The starting design is a helical minibinder of 88 residues, and its target is a VapC9 PIN-like domain-containing protein from Archaea.

Target sequence: MKKKKVILDTNFLLIPGQFKIDIFTQIENLVKEPIVLCIINKSIKELNQLAVVGKEKDRFAAKLALVLIRQKNLKTLNSFATKRSVDDIIVRKADNNTYVATQDKALRKRLREKKAKIIGMRQKKYLVII

Starting binder sequence: EDTLERLVRAIREAKRSGASEEELARRLLPLVREYLREAREQAAEEGAGEEDVQEALQAFMILLKLVYEEVYGEDKTEVLERVKELAQ

Here is the predicted structure of the unmutated complex.
Amino acid sequence: MKKKKVILDTNFLLIPGQFKIDIFTQIENLVKEPIVLCIINKSIKELNQLAVVGKEKDRFAAKLALVLIRQKNLKTLNSFATKRSVDDIIVRKADNNTYVATQDKALRKRLREKKAKIIGMRQKKYLVII
Amino acid sequence: EDTLERLVRAIREAKRSGASEEELARRLLPLVREYLREAREQAAEEGAGEEDVQEALQAFMILLKLVYEEVYGEDKTEVLERVKELAQ
């Protein structure tokens, strides 16, 4: 049986550094089936740029996100449509076997059309399936 | 087992065995070449070209450098840049 994909958008990966939340443990507890945590390859480049160019707090959160990608063994989903945004790439990869972790309301609307499940953060404290 | 997992294992094994930078490069090179072969195949399926493959390689190398720093505890990634160049 195929594991479900949980794709985290770039900004969702900043949450551990911004709010001191272990999003990975919460996702594992929240989704009661076998999952693979995933990111888009372009998100890695966005985080790397933010770690260098962003404001100090954002640089720290981005550097932590990069470390967590490795420590939590996130699977990189490659996309070679390099002119597309990460959001567009996520929508193209999403289906009814996909969870997407995002706070972005516009992305969430597009994901519902793909019948993907959405993970969000409430009260800057805990994750829910929406 | 995907190619990144194999590269992580190779780096950890090189550290454990005390391999030189040259030996590490020799162990990593075929794996990075395999990544590039797979990336070019997938890019072709998406109608993408070599510029797109190079963008994906940059993301891949960022992760590989983080693994190296995690294992060796130091920011000494020149061997990884050499491997990237030789693999192409």

The binder's third helix lies along the target, with E55 and Q58 meeting target K45, and A59, I62 and L63 gathered around target I44. Farther along, binder L66 touches the target's own L66, and binder V67 touches target R70. At the other end of the site, the binder's second and third helices and the loop between them surround F80, which sits on a target loop. All structures and binding effects described here come from computation, and none has been measured.

Binder Y35, in the second helix, only grazes target N78, while binder A48, in the loop, rests against target F80. What does Y35F+A48T do to the starting design?

Result: The candidate ranks worse. F35 has no steady contact with the target, T48 still rests on F80, and binder D52 gains a hydrogen bond to the backbone of target T82. Losing the tyrosine hydroxyl or crowding the loop could be responsible, but the two mutations cannot be separated.

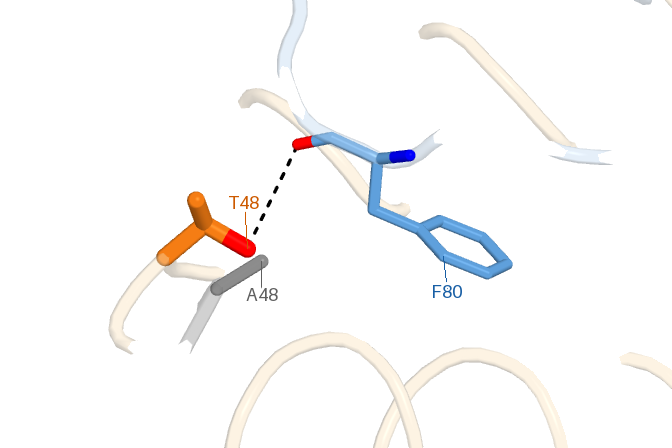
A48T beside target F80, with the old side chain in gray, the new one in orange and target residues in blue. Only one of the repeated predictions is pictured each time, with dashes for its possible hydrogen bonds; a bond that most other predictions lack is treated as absent in the text.

Binder A43, in the second helix, also touches target F80. How does Y35W+A43L fare, enlarging both this alanine and the tyrosine near target N78?

Result: It underperforms badly in silico, and the binder cannot be placed on the target with confidence. The extra bulk may not fit around the target loop, though there are no reliable contacts to show which mutation matters.

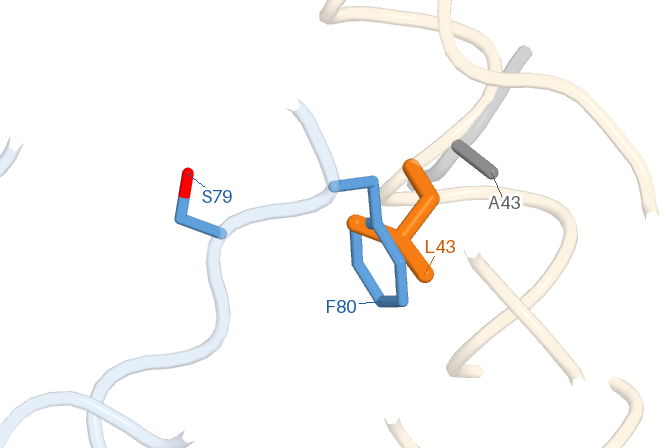
A43L near target S79 and F80, with the variant laid onto the earlier design's pose.

Binder L66, in the third helix, leans on target L66. What happens when L66V shortens it?

Result: The modelled interface improves, and this candidate becomes the running best. V66 touches target L66, V67 and R70, so the shorter side chain may let the helices settle together more snugly. Elsewhere, binder Y35 gains a hydrogen bond to target N78 and binder D52 gains one to the target T82 backbone, while binder A56 eases away from target F80.

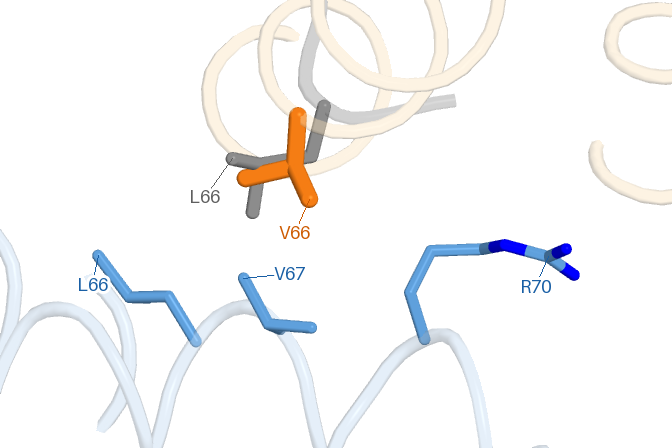
L66V with target L66, V67 and R70.

Binder E55 forms a salt bridge with target K45 and lies against both that lysine and target T82. What is the effect of E55S?

Result: The modelled interaction gets much weaker. S55 can hydrogen bond to K45, but the salt bridge and the packing on both residues are gone. Serine is probably too short to cover this stretch of surface.

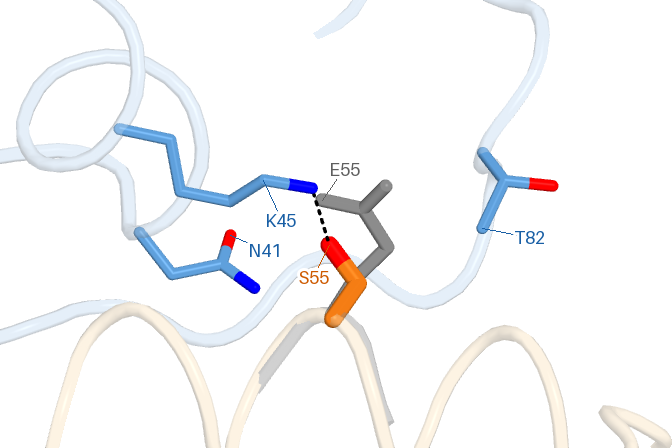
E55S with target N41, K45 and T82.

Binder A48 touches target F80, and binder D52 lies against target F80 and T82, hydrogen bonding to the threonine's side chain and backbone. How does A48W+D52M, a larger and more hydrophobic pair, compare?

Result: It ranks far worse, and no trustworthy docked arrangement emerges. Methionine cannot replace the aspartate's hydrogen bonds, and tryptophan may crowd F80. Either or both could explain the drop.

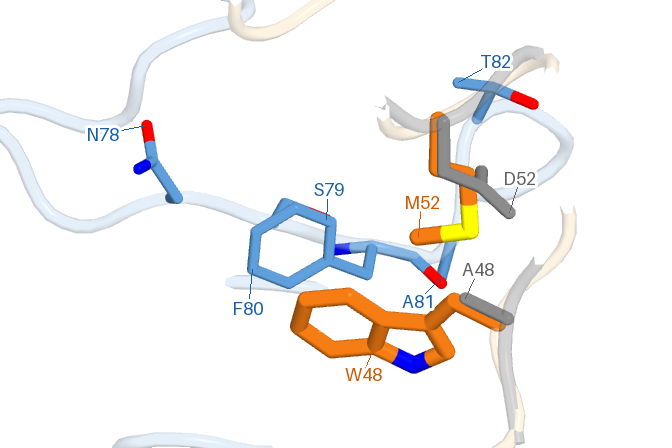
A48W+D52M beside the target loop from N78 to T82, with the variant laid onto the earlier design's pose.

Binder L63 sits on a hydrophobic patch formed by target I44 and I69. What follows from trimming it with L63A?

Result: The mutation is expected to hurt. A63 only brushes target I44 and R70, probably leaving the patch poorly covered. Binder A39, E46 and A56 gain contacts with target F80, but the hydrogen bonds from binder Y35 to target N78 and from binder D52 to the target T82 backbone disappear, as does the packing of binder E55 on target K45.

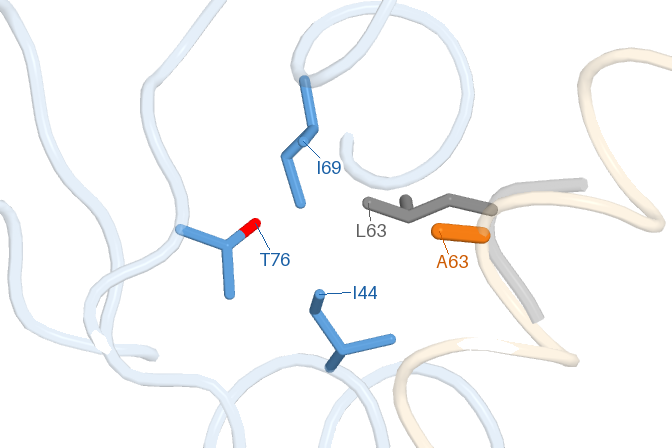
L63A with target I44, I69 and T76.

Binder Q58 lies along target K45 and hydrogen bonds to it, while binder V67 rests on target R70. Where does Q58E+V67S rank?

Result: This candidate outperforms the running best in silico and takes its place. E58 forms a salt bridge with K45 and S67 hydrogen bonds to R70, giving each basic residue a plausible polar partner. Target R70 also gains packing from binder L4 and L63, and it loses both a salt bridge with binder E70 and its closeness to the like-charged binder R12. Neither mutation is tested alone, so the credit belongs to the pair.

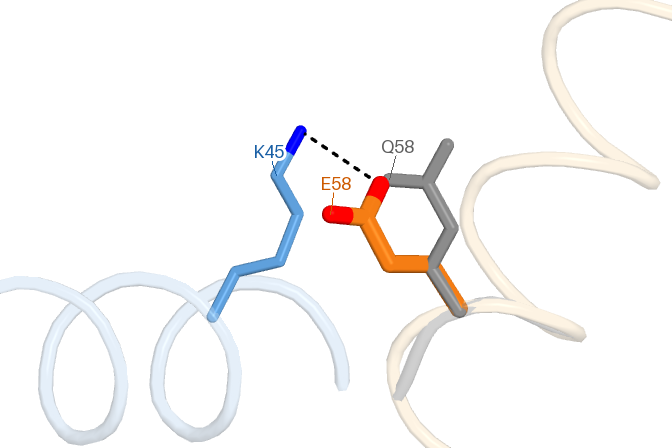
Q58E beside target K45.

In the running best, binder A39 in the second helix makes only glancing contact with target F80. Does adding a hydroxyl through A39S change anything?

Result: The ranking is essentially unchanged, so A39 stays. S39 just skims target N78 and F80, and its hydroxyl appears to find no useful partner.

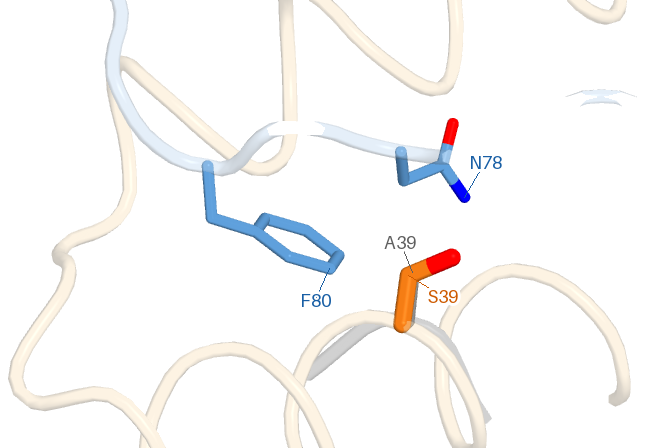
A39S near target N78 and F80.

Binder E70, in the third helix, now scarcely reaches target V67. What comes of removing its charge with E70N?

Result: The modelled interface deteriorates. N70 makes no steady target contact, but so small a change in contacts does not explain the outcome. The negative charge might be useful near a basic target surface, or asparagine might suit the helix less well.

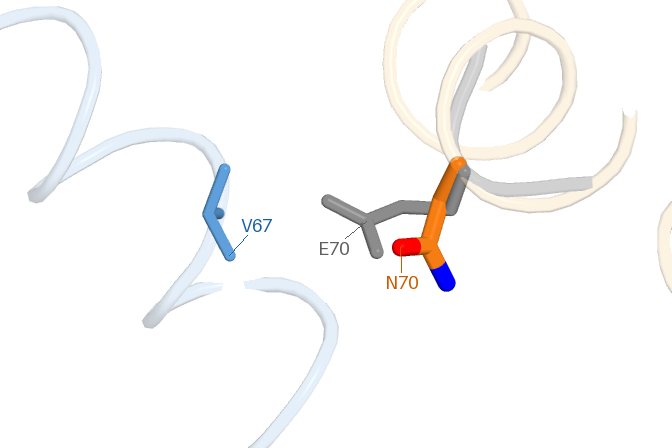
E70N near target V67.

Binder V66 nestles against target L66, V67 and R70. What does V66F do by placing an aromatic ring there?

Result: The candidate ranks far worse. F66 keeps only the contact with target L66, and binder D52 loses its hydrogen bond to the target T82 backbone. With valine ahead of both leucine and phenylalanine, the likely explanation is that there is room here only for a compact side chain.

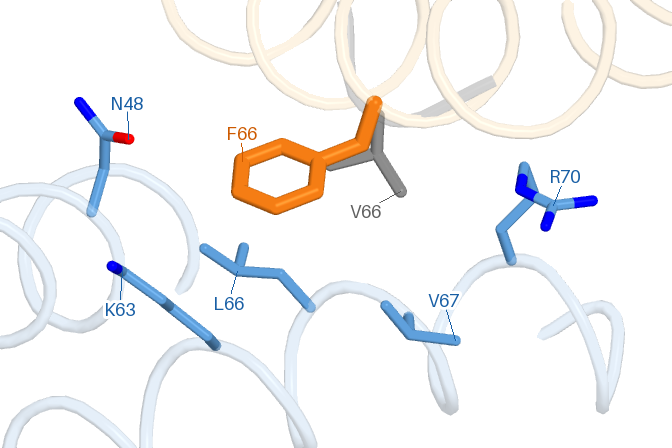
V66F with target N48, K63, L66, V67 and R70.

Binder A56, in the third helix, lightly touches target N41, N78 and F80. How does the somewhat larger side chain of A56V fare?

Result: The modelled interaction gets stronger, and V56 is carried forward in the running best. It packs against target N78 and F80, apparently filling space that alanine leaves open. Binder A39 also settles onto F80, although the bond from binder D52 to the target T82 backbone is lost.

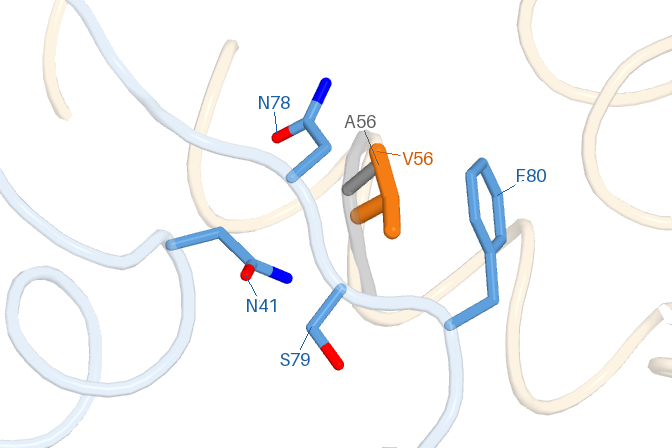
A56V with target N41, N78, S79 and F80.

Binder A59 rests against target N41 and I44. What happens when A59E introduces a longer, charged side chain?

Result: The candidate ranks about level with the running best and is not kept. E59 retains both contacts, hydrogen bonds to N41 and reaches target K45, while binder E46 picks up contacts with target F80. However, binder V56 loses its packing on target N78, as does binder I62 on target K45, so gains and losses may cancel.

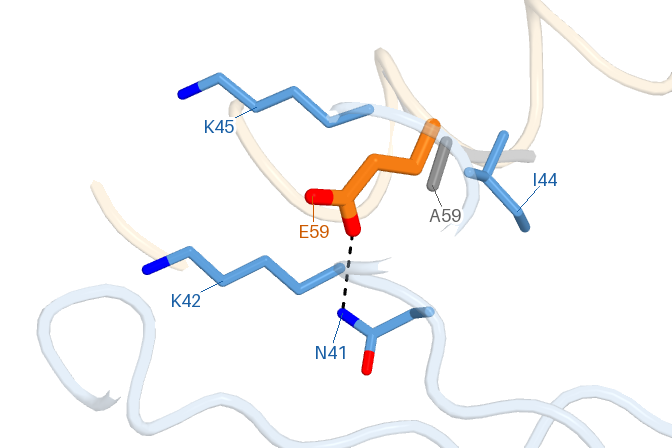
A59E with target N41, K42, I44 and K45.

Binder E55 still spans target K45 and T82, with a salt bridge to the lysine. How does the aromatic replacement E55Y compare?

Result: Predicted binding hardly moves, and E55 remains. Y55 gives up the salt bridge but lies against target K42, K45 and T82, while binder A39 slips off target F80. Taken with the serine result, this suggests that the position needs a side chain long enough to cover the surface, and that added packing can stand in for charge.

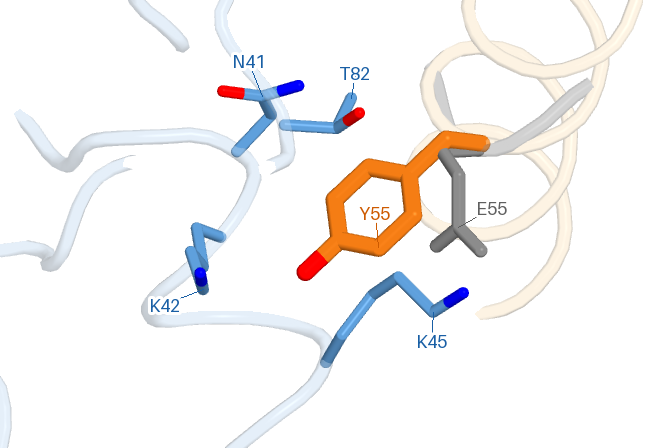
E55Y with target N41, K42, K45 and T82.

Binder D52 touches target F80 and T82 and hydrogen bonds to the latter. What is the effect of D52E, which lengthens it by one carbon?

Result: There is no clear difference in silico, so D52 is retained. E52 keeps the packing without the hydrogen bond, and binder E46 gains a contact with F80 as binder A39 loses one. That hydrogen bond therefore seems dispensable, at least when the packing and charge remain.

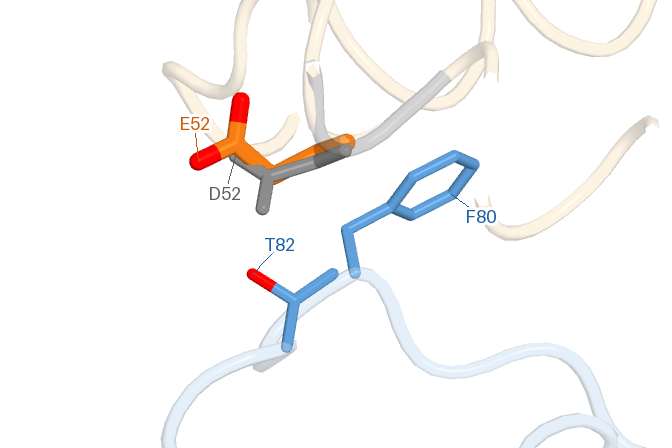
D52E beside target F80 and T82.

Binder E5, in the first helix, has no lasting contact with the target. What does E5S do?

Result: The mutation is expected to be neutral and is left out. S5 makes no lasting contact either, as befits a position outside the interface.

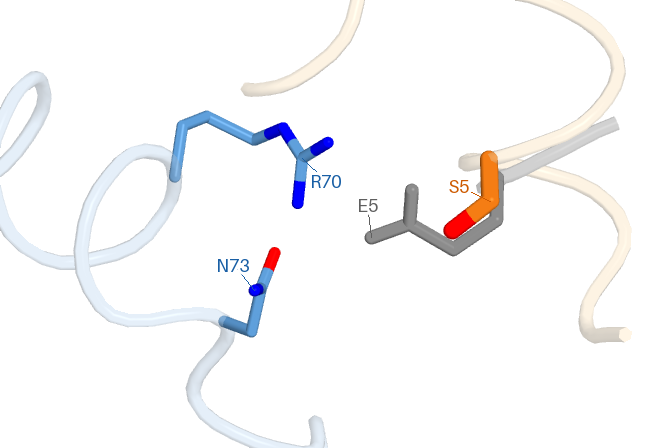
E5S with target R70 and N73.

Binder A39 now rests on target F80, and binder V56 on target N78 and F80. How does A39P+V56N fare?

Result: The modelled interface deteriorates sharply. N56 packs on target N41 and N78 and hydrogen bonds to N41 and the S79 backbone, but it leaves F80, which P39 only grazes. Binder Q42 replaces Y35 as the hydrogen-bond partner of target N78, and binder D52 regains its bond to the target T82 backbone. The new bonds may not make up for the looser grip on F80, and proline may also distort the second helix. The blame cannot be assigned to either mutation alone.

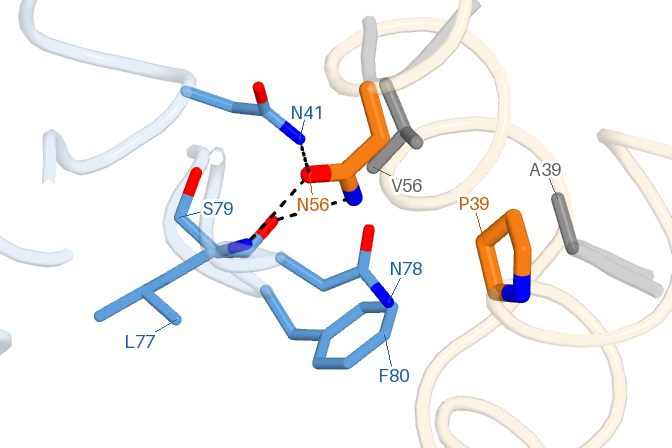
A39P+V56N with target N41, L77, N78, S79 and F80.

Binder L63 currently touches target I44, I69 and R70. What happens with L63V?

Result: The two designs rank about the same, and L63 stays. V63 loses I69 but holds on to I44 and R70. Since alanine underperforms here in an earlier design, valine probably retains just enough hydrophobic bulk.

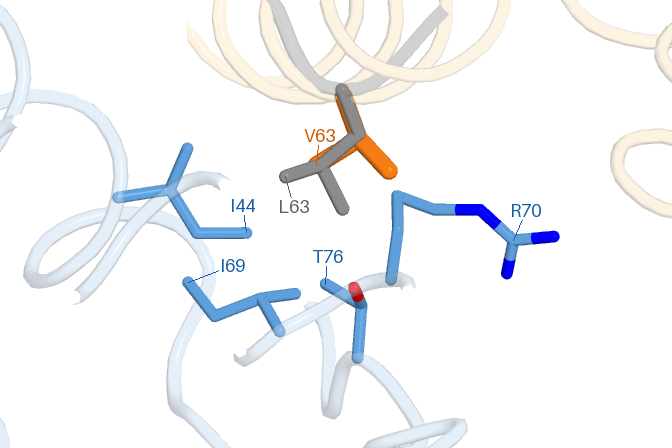
L63V with target I44, I69, R70 and T76.

The best design overall carries A56V+Q58E+L66V+V67S. It ranks far better than the starting design, and its interface is predicted with confidence.

Final binder sequence: EDTLERLVRAIREAKRSGASEEELARRLLPLVREYLREAREQAAEEGAGEEDVQEVLEAFMILLKVSYEEVYGEDKTEVLERVKELAQ

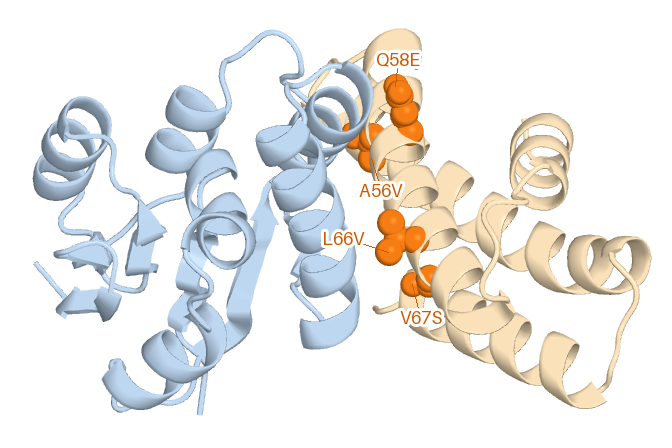
The final complex, with the target in pale blue, the binder in pale orange and the side chains that differ from the start as orange spheres.

The predictions favor a binder whose third helix fits closely, with modest hydrophobic side chains. That means valine at binder position 56 against target N78 and F80, leucine or valine at 63 over target I44, and a compact valine at 66 against target L66, V67 and R70. Binder A59 and I62 complete the cover of target I44. Binder A39, Q42, A43 and an acidic residue at 52 surround target F80, with binder Y35 hydrogen bonding to target N78 nearby.

Around the target's basic residues, the predictions favor a long side chain at binder position 55, either glutamate or tyrosine, reaching target K45 and T82. They also favor keeping binder E70 and adopting E58 and S67 together. S67 hydrogen bonds to target R70, though the E58 salt bridge is not among the final model's main contacts.

The changes to avoid are very short side chains at binder positions 55 and 63, an aromatic ring at 66, and the tested pairs that bring bulk or proline near target F80. In these models, extra hydrogen bonds do not by themselves make up for lost packing.